# Mutating a minibinder against the oyster protein HIP

The target was heavy metal-binding protein HIP, from Ostreidae.

Target sequence: MSKDLPANVATPHHVLIFDAVRTNIGNAYHSSTGVFIAPETGVYVFIWSFMNGAGAYHSTQLMVNTAEWGIVHAHSSSASFMQSTGVVVVYVNKGNDVFVKTSDSSNGIVISNMYGKTMFAGWKLH

Starting binder: SIIELMRMMLHGAELNKAMLAQDGDVDEEDEAMLNAALEQMRKAIKKAKAAKSEKERQKQMMEMVKAFKKFQKVFEKAMEKKEAKKAAKHQ

Predicted structure:
């Protein structure tokens, strides 16, 4: 995601599209949708990172198809920003969709600039 | 590289700890636990950089994930404590 989300745009269940994406397997991340489609069955590490603007709070969930495998709760004070990073290790089948979405407790700006770019990684371990 | 991922995780945790400290004191116990988890992350990175095999690097990534999860659990608890103290002061 290459720009900030406005303070009042965040709605429940918004799929995040990440600016910086890293993977050791194929061209699995689809930037138009924000979905990583697993090209091989295996155990993966998924990492997602983002920065809340001042006074923001976001809960973000890593989803595999319809199942939540991890959640990060992030609350920034009115005067500061906060970097939030989630990590999960999960068994994923070929063709499964992996993505990050906001939960129903999200409000405020997600910063995407040189100081706090959004980042996603999908890395097959074995 | 897997080292780059580990550095991203460490950097994110370090920024969160620094931000936690800006608004007031963190409980001594929580700060010690956060610092211990950060040190575990740094050790995992050092070992992964020195590793001679991909299997050992993957092992160190798993250690990194464990340390990061410990950090995050303590961090979230510390944030809840600070919000509770802030709310109590405004009553």
């Amino acid at each position: 995601m290459s720009k900030d989300l406005p303070a009042n745009v965040a709605t429940p269940h918004h799929v995040l599209i990440f600016d910086a994406v890293r993977t050791n397997i194929g061209n699995a991340y689809h930037s138009s949708t924000g979905v990583f489609i697993a090209p091989e069955t295996g155990v993966y590490v998924f990492i997602w990172s983002f920065m809340n603007g001042a006074g923001a709070y976001h809960s973000t969930q890593l989803m595999v198809n319809t199942a939540e495998w991890g959640i990060v709760h992030a609350h920034s004070s009115s005067a500061s920003f906060m970097q939030s990073t989630g990590v999960v290790v999960v068994y994923v089948n070929k063709g499964n969709d992996v993505f990050v979405k906001t939960s129903d407790s999200s409000n405020g700006i997600v910063i995407s600039n040189m100081y706090g770019k959004t980042m996603f990684a999908g890395w097959k371990l074995h | 590289s897997i080292i780059e991922l580990m550095r991203m995780m460490l950097h994110g945790a370090e920024l969160n700890k620094a931000m936690l400290a800006q608004d007031g004191d963190v409980d001594e116990e929580d700060e010690a636990m956060l610092n211990a988890a950060l040190e575990q992350m740094r050790k995992a990175i050092k070992k992964a950089k020195a590793a001679k095999s991909e299997k050992e690097r993957q092992k160190q990534m798993m250690e990194m994930v464990k340390a990061f999860k410990k950090f995050q659990k303590v961090f979230e608890k510390a944030m809840e404590k600070k919000e509770a103290k802030k709310a109590a002061k405004h009553q």

All structures and binding effects here were computed rather than measured, so they may be mistaken.

## Step 1: Ser1Ala, Glu4Met, Asn16Phe

The starting binder served as the template, the best design so far. Its Ser1 grazed target Trp123. On helix 1, Glu4 formed a salt bridge with target Arg22, and Asn16 hydrogen-bonded to the backbone of target Gln83.

The variant was predicted to bind worse and could not be placed reliably on HIP. Removing two polar interactions may have been the cause.

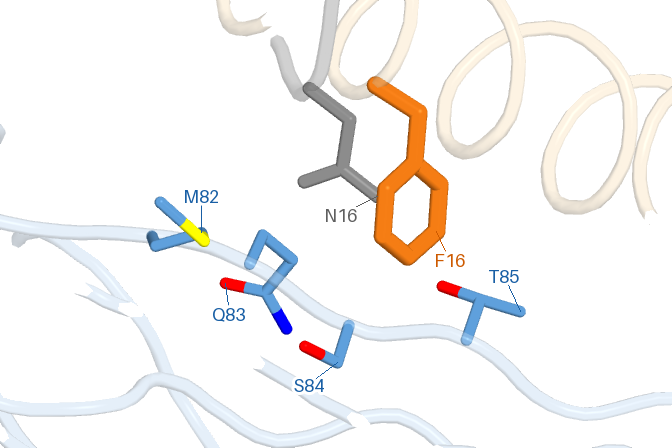
Asn16Phe, with the old side chain gray, the new one orange, and target residues Met82 to Thr85 blue. Throughout, dashed lines are the polar contacts of just the one model drawn; the text follows the consensus of the predictions, so the two can differ.

## Step 2: Lys86Glu

This mutation reversed a charge on helix 3, where Lys86 had no lasting contact with HIP. Predicted binding was about the same, so the template stayed. Glu86 did not engage the target either, which probably explains the indifference, although binder Met79 picked up target Met82.

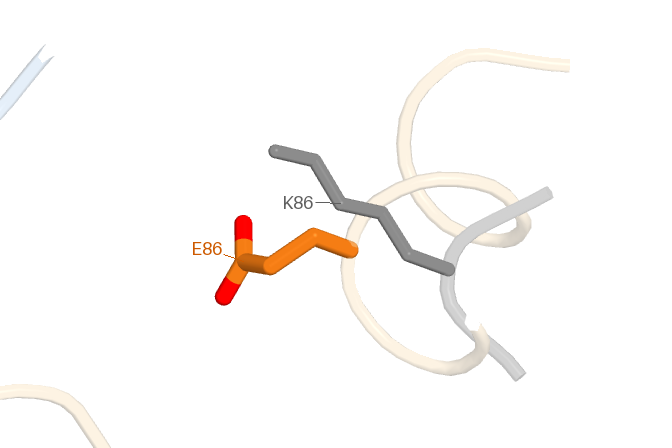
Lys86Glu, with no target residue near enough to draw.

## Step 3: Ser1Ile, Ile2Phe, Leu5Val

Binder Ser1 and Ile2 only brushed target Trp123, while Leu5 on helix 1 rested against target Ile47, Ala121 and Trp123.

Predicted binding hardly changed, and the mutations were not kept. The binder shifted, with Ile1 on target Thr23, Phe2 on target Trp123 and Val5 on target Arg22. Helix 3 gained a contact with Trp123 but lost some with target Val87 and Val89, so gains and losses may have cancelled.

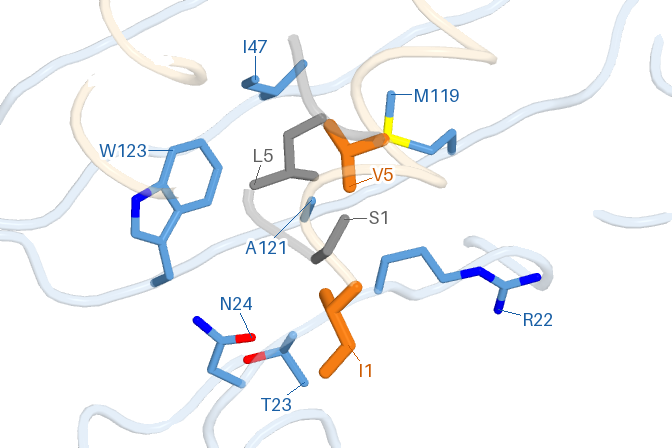
Leu5Val and Ser1Ile near target Arg22, Thr23, Ile47 and Trp123.

## Step 4: Glu4Lys, Met19Phe, Phe68Ile

In the template, Glu4 paired with target Arg22, Met19 lay on the target's loop at Ser80 and Phe81, and Phe68 covered target Thr85 and Val87.

This combination was predicted to bind worse, with no dependable binding position. Lysine would be expected to repel Arg22, though either packing change could also have contributed.

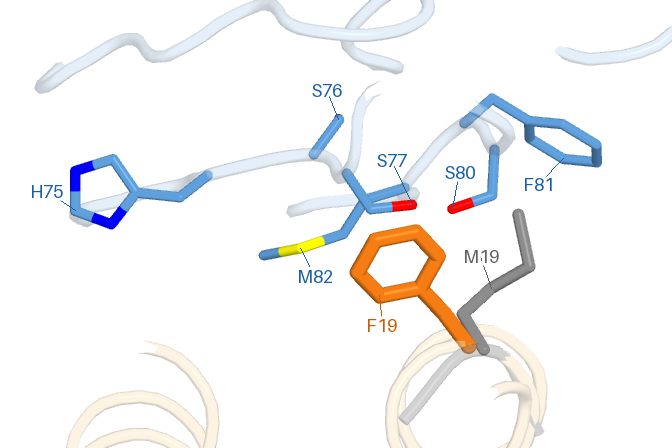
Met19Phe, overlaid on the template's pose, near target Ser80, Phe81 and Met82.

## Step 5: Ser1Tyr, Leu15Arg, Lys69Glu

Binder Ser1, Leu15 and Lys69 made only glancing contact with target Trp123, Gln83 and Val87, respectively. With all three replaced, the design was predicted to bind worse. No trustworthy complex emerged, and such faint original contacts do not explain why.

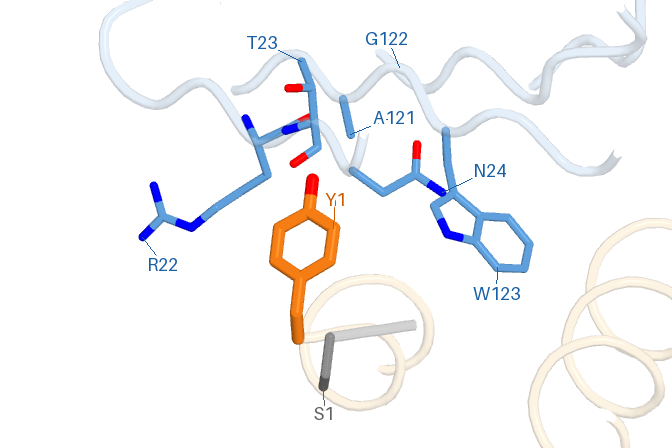
Ser1Tyr beside target Arg22, Thr23 and Trp123.

## Step 6: Ile2Arg, Leu15Glu, Met61Thr

Three hydrophobic binder residues became polar. Ile2 and Leu15 had skimmed target Trp123 and Gln83, and Met61 on helix 3 had leaned on target Val45.

The result was predicted to bind about as well as the template, which remained in place. Glu15 settled against target Gln83, Arg2 and Thr61 grazed target Leu125, and binder Met8 moved from target Met119 to Trp123. The interface seemed to absorb the changes by repacking.

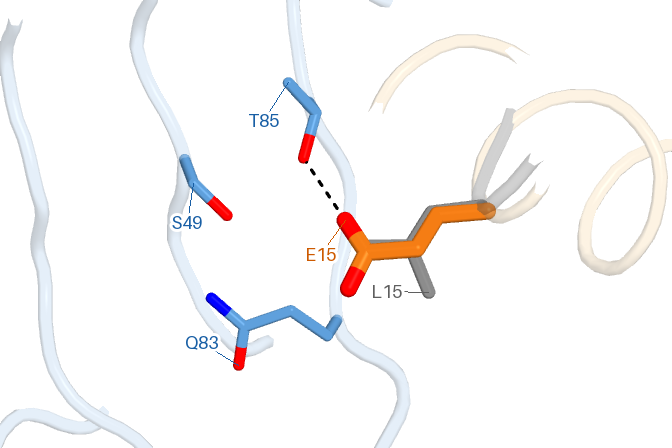
Leu15Glu near target Ser49, Gln83 and Thr85, with the old binder overlaid on the new pose.

## Step 7: Ser1Phe, Leu5Met, Phe75Tyr

Binder Ser1 sat at the fringe of target Trp123, Leu5 occupied the target's Ile47, Ala121 and Trp123 patch, and Phe75 on helix 3 met target Met82.

Worse binding was predicted, and the binder's placement became uncertain. Adding a hydroxyl next to Met82 might be costly, but no mutation was tested alone.

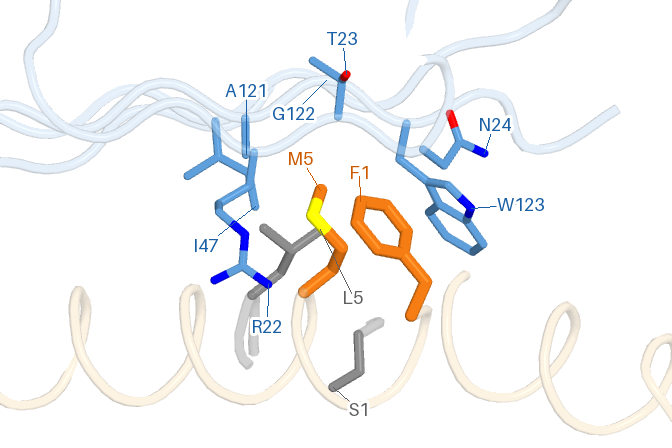
Leu5Met and Ser1Phe near target Arg22, Ile47, Ala121 and Trp123.

## Step 8: Ser1Gln, Met9Phe, Glu76Asp

Met9 on helix 1 nestled against the target's strand residues Ile47 and Val87. Binder Ser1 and Glu76 just reached target Trp123 and His73.

The variant was predicted to bind worse and lacked a convincing fit. Possibly a rigid ring could not follow the surface as flexible methionine had.

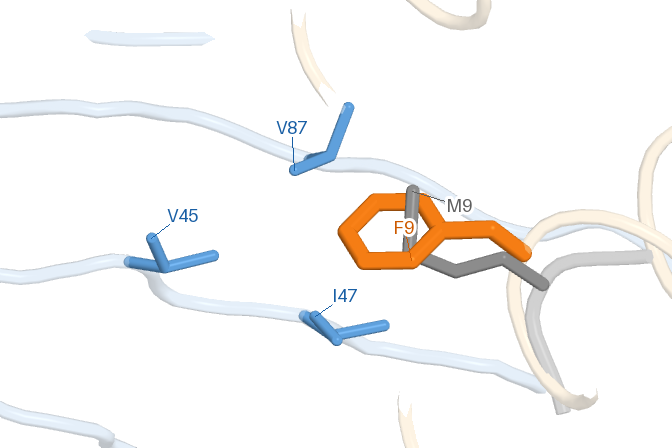
Met9Phe facing target Val45, Ile47 and Val87.

## Step 9: Glu4Tyr, Gln58Trp, Gln72Tyr

Aromatics replaced three polar binder residues. Glu4 had paired with target Arg22, Gln58 had packed against target Leu125 and hydrogen-bonded to its backbone, and Gln72 had brushed target Val72 and Thr85.

The prediction was for worse binding, with no reliable arrangement to inspect. Lost polar bonds and added bulk are both plausible reasons.

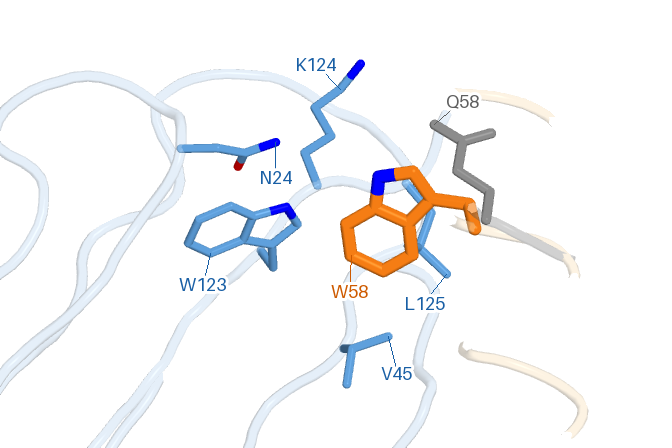
Gln58Trp, overlaid on the template's pose, near target Val45, Trp123 and Leu125.

## Step 10: Leu5Ala, Asn16His, Phe68Leu

Binder Leu5 lay on the patch around target Ile47, Asn16 held the backbone of target Gln83, and Phe68 spanned target Thr85 and Val87.

This design was predicted to bind worse, and its contacts could not be assigned. Shrinking two hydrophobic side chains may have left gaps, and histidine may not have reproduced asparagine's hydrogen bond.

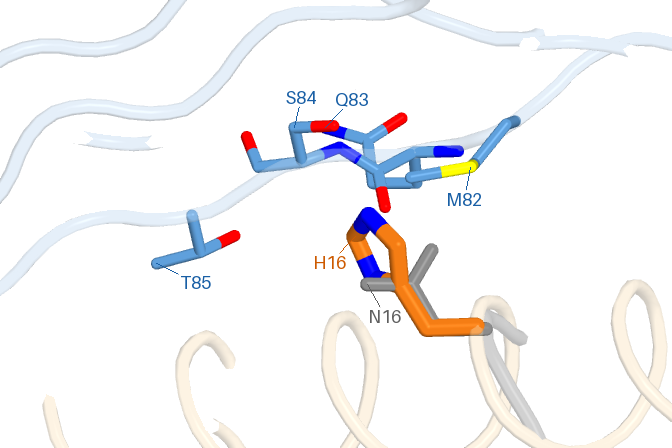
Asn16His, overlaid on the template's pose, beside target Met82 to Thr85.

## Step 11: Met61Trp

Binder Met61, which rested on target Val45, became the largest amino acid. With this mutation alone, the design was predicted to bind worse and had no clear seat on HIP. Since the smaller threonine had been tolerated in step 6, tryptophan was probably too bulky here.

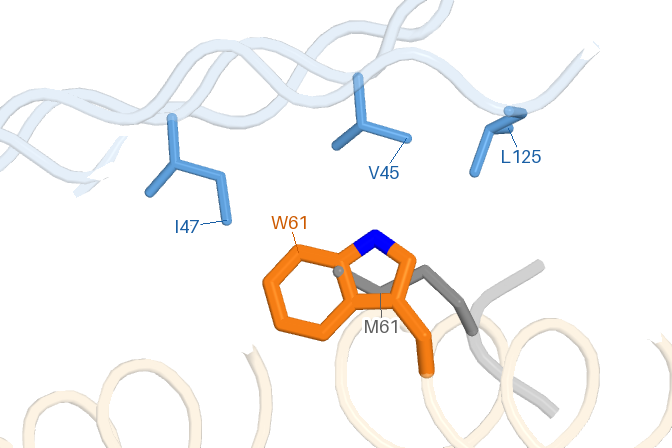
Met61Trp near target Val45, Ile47 and Leu125.

## Step 12: Met9Ser, Asn16Asp, Gln22Leu

Along helix 1, Met9 touched target Ile47 and Val87, Asn16 bonded to target Gln83, and Gln22 had no regular partner.

Binding was predicted to be worse, and the complex was left poorly defined. Small, polar serine likely gave up the hydrophobic packing of methionine, though the other mutations may share the blame.

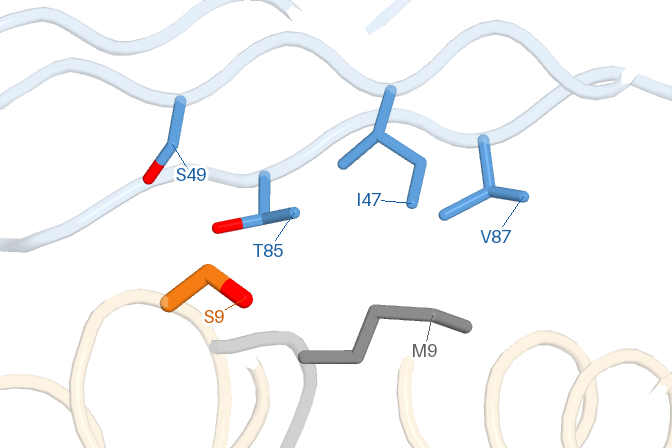
Met9Ser, overlaid on the template's pose, near target Ile47 and Val87.

## Step 13: Asn16Asp, Lys69Ile, Glu76Tyr

Binder Asn16 bonded to the backbone of target Gln83, while Lys69 and Glu76 lightly touched target Val87 and His73.

The variant was predicted to bind worse, again without a credible placement. Aspartate lacks asparagine's hydrogen-bond donor, which may matter here. Every design that replaced Asn16 had fared worse, although always with other mutations present.

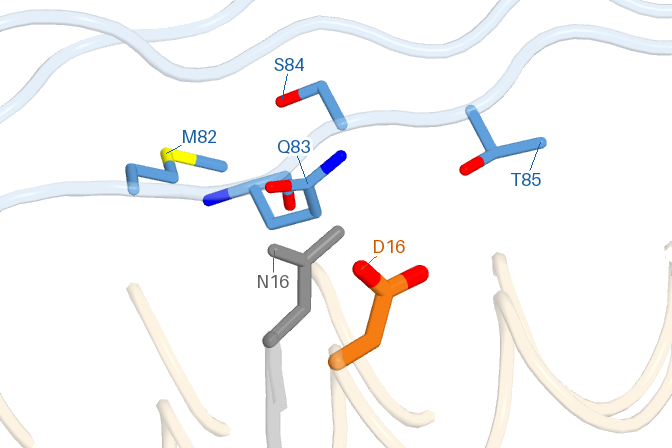
Asn16Asp alongside target Met82 to Thr85.

## Step 14: Leu5Phe

An aromatic ring replaced binder Leu5 over target Ile47, Ala121 and Trp123. Predicted binding stayed level, and leucine was retained. Phe5 kept those partners and added target Val45 and Gly122, suggesting that the patch had room for a ring but little to gain from it.

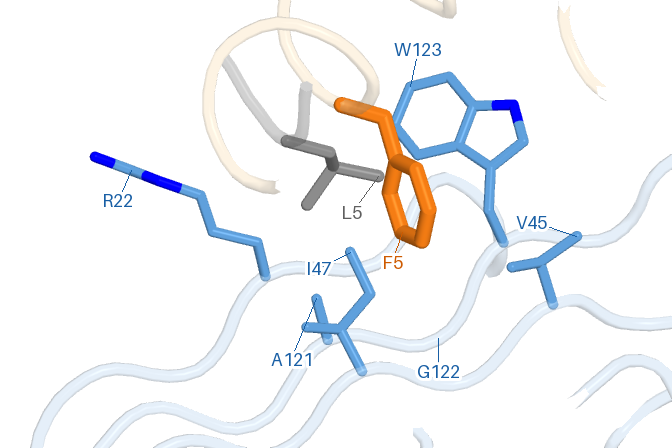
Leu5Phe among target Val45, Ile47, Ala121, Gly122 and Trp123.

## Step 15: Gln58Glu

On helix 3, Gln58 lay against target Leu125 and hydrogen-bonded to its backbone. Exchanging its amide for a carboxylate gave a design that was predicted to bind better, and it became the template.

Glu58 kept the packing but lost the hydrogen bond, so the contacts do not explain the gain. A negative charge may suit this end of the target, near Lys124 and His126.

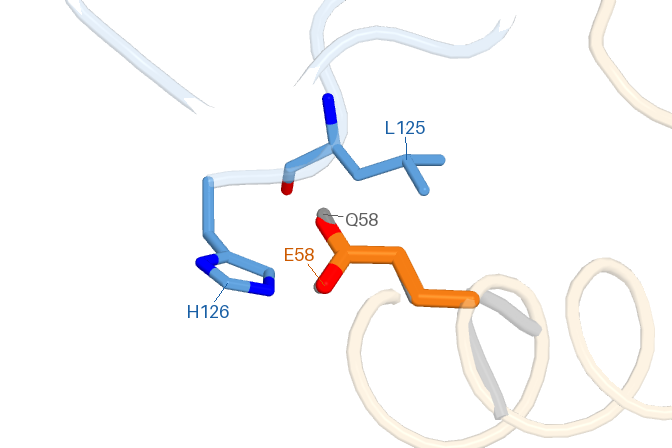
Gln58Glu beside target Leu125 and His126.

## Step 16: Glu58Asp, Met61Phe, Glu83Asp

In the new template, Glu58 rested on target Leu125, Met61 only grazed that same leucine, and Glu83 skimmed target His75.

This variant was predicted to bind far better, and all three mutations were carried forward. Asp58 packed against target Leu125 and His126, hydrogen-bonding to both the backbone and side chain of the histidine. Phe61 covered target Val45, Ile47 and Trp123, while Asp83 remained peripheral. Binder Glu54 and Met62 also gained contacts with His126 and Leu125, respectively.

The shorter acid probably positioned its carboxylate better, and phenylalanine may have filled a space too tight for tryptophan. Their shares of the gain cannot be separated.

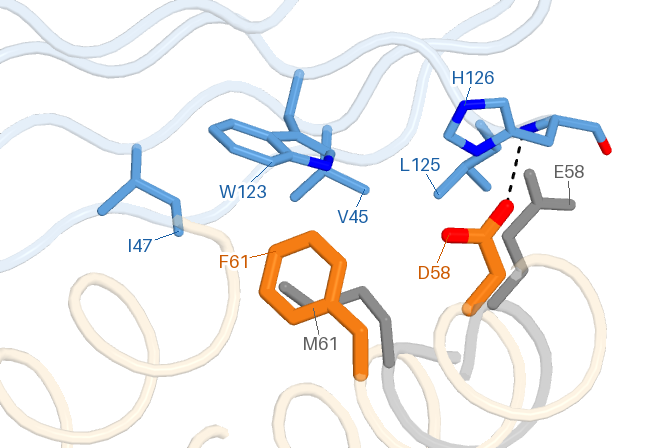
Glu58Asp and Met61Phe with target Val45, Ile47, Trp123, Leu125 and His126.

## Step 17: Leu5Met, Leu15Phe, Asp58Glu

Binder Leu5 now touched target Ile47, Met119 and Ala121, Leu15 sat on target Met51, and Asp58 held target Leu125 and His126.

Far worse binding was predicted, so the template stood. Met5 traded target Met119 for Trp123, and Phe15 added target Phe81 and Met82. Glu58, however, lost the bonds to His126, and binder Glu54, Phe61 and Met62 shed contacts too. This suggests that the acid's length mattered, without proving it.

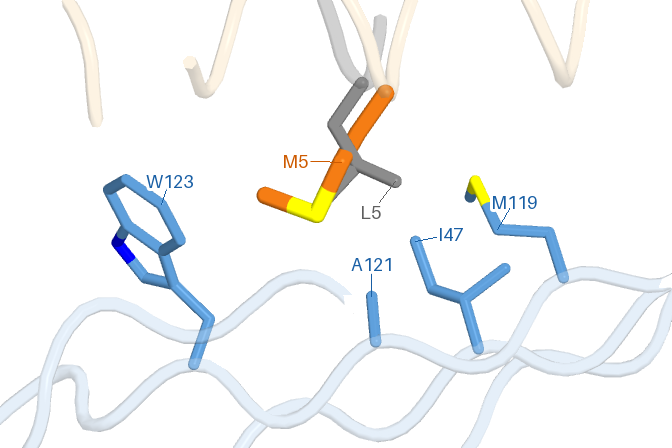
Leu5Met near target Ile47, Met119, Ala121 and Trp123.

## Step 18: Lys82His, Asp83His, Lys86Glu

Toward the end of helix 3, Lys82 had no stable partner, Asp83 brushed target His75, and Lys86 just reached target Ser77.

The design was predicted to bind better and became the template. Binder His82 leaned on target Ser77, and His83 packed against target His75, hydrogen-bonding to its backbone and side chain. Glu86 made no lasting contact, and binder Met19 and Met79 let go of target Met82. The histidines are the likelier source of the gain, since Lys86Glu alone had been neutral in the starting binder.

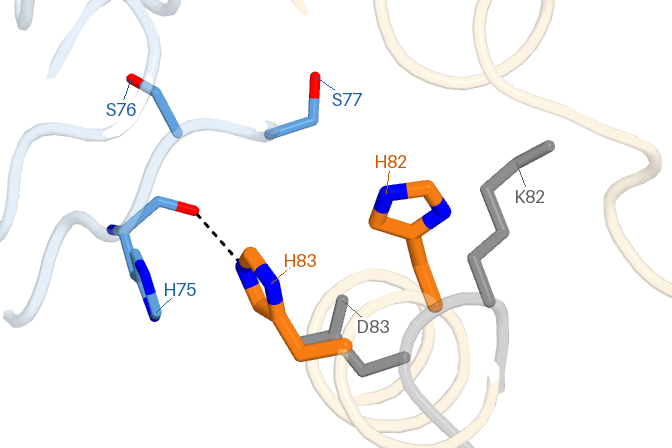
Asp83His and Lys82His beside target His75, Ser76 and Ser77.

## The best design

The step 18 design was the best overall and was predicted to bind far better than the start, with a confidently modelled interface. It carried Gln58Asp, Met61Phe, Lys82His, Glu83His and Lys86Glu.

Final binder: SIIELMRMMLHGAELNKAMLAQDGDVDEEDEAMLNAALEQMRKAIKKAKAAKSEKERDKQFMEMVKAFKKFQKVFEKAMEKHHAKEAAKHQ

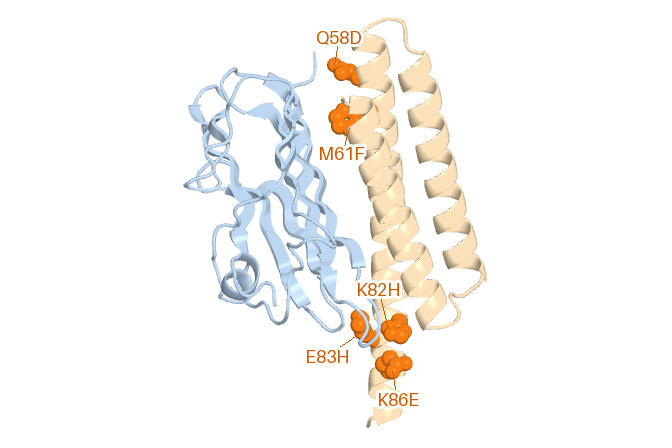
The final complex, with the target pale blue, the binder pale orange, and side chains that differ from the start as orange spheres.

## What HIP wants from a binder

The predictions favored hydrophobic side chains across the target's strands. Binder Leu5, Met8 and Met9 covered the area around target Ile47 and Met119, while Phe61, Met62, Val65 and Phe68 covered target Val45, Val87, Val89 and Trp123. Binder Phe75 extended this surface to target Met82.

Around that core, they favored well-placed polar groups: Glu4 for target Arg22, Asn16 for the backbone of target Gln83, a short acid at position 58 for target His126, and histidines at 82 and 83 for target Ser77 and His75. Most of these preferences were inferred from combined mutations.

The clearest thing to avoid was tryptophan at binder position 61. Designs that replaced Glu4, Met9, Asn16 or Phe68, or lengthened Asp58, were also predicted to bind worse. Extra contact alone, as with Phe5, was not enough to improve predicted binding.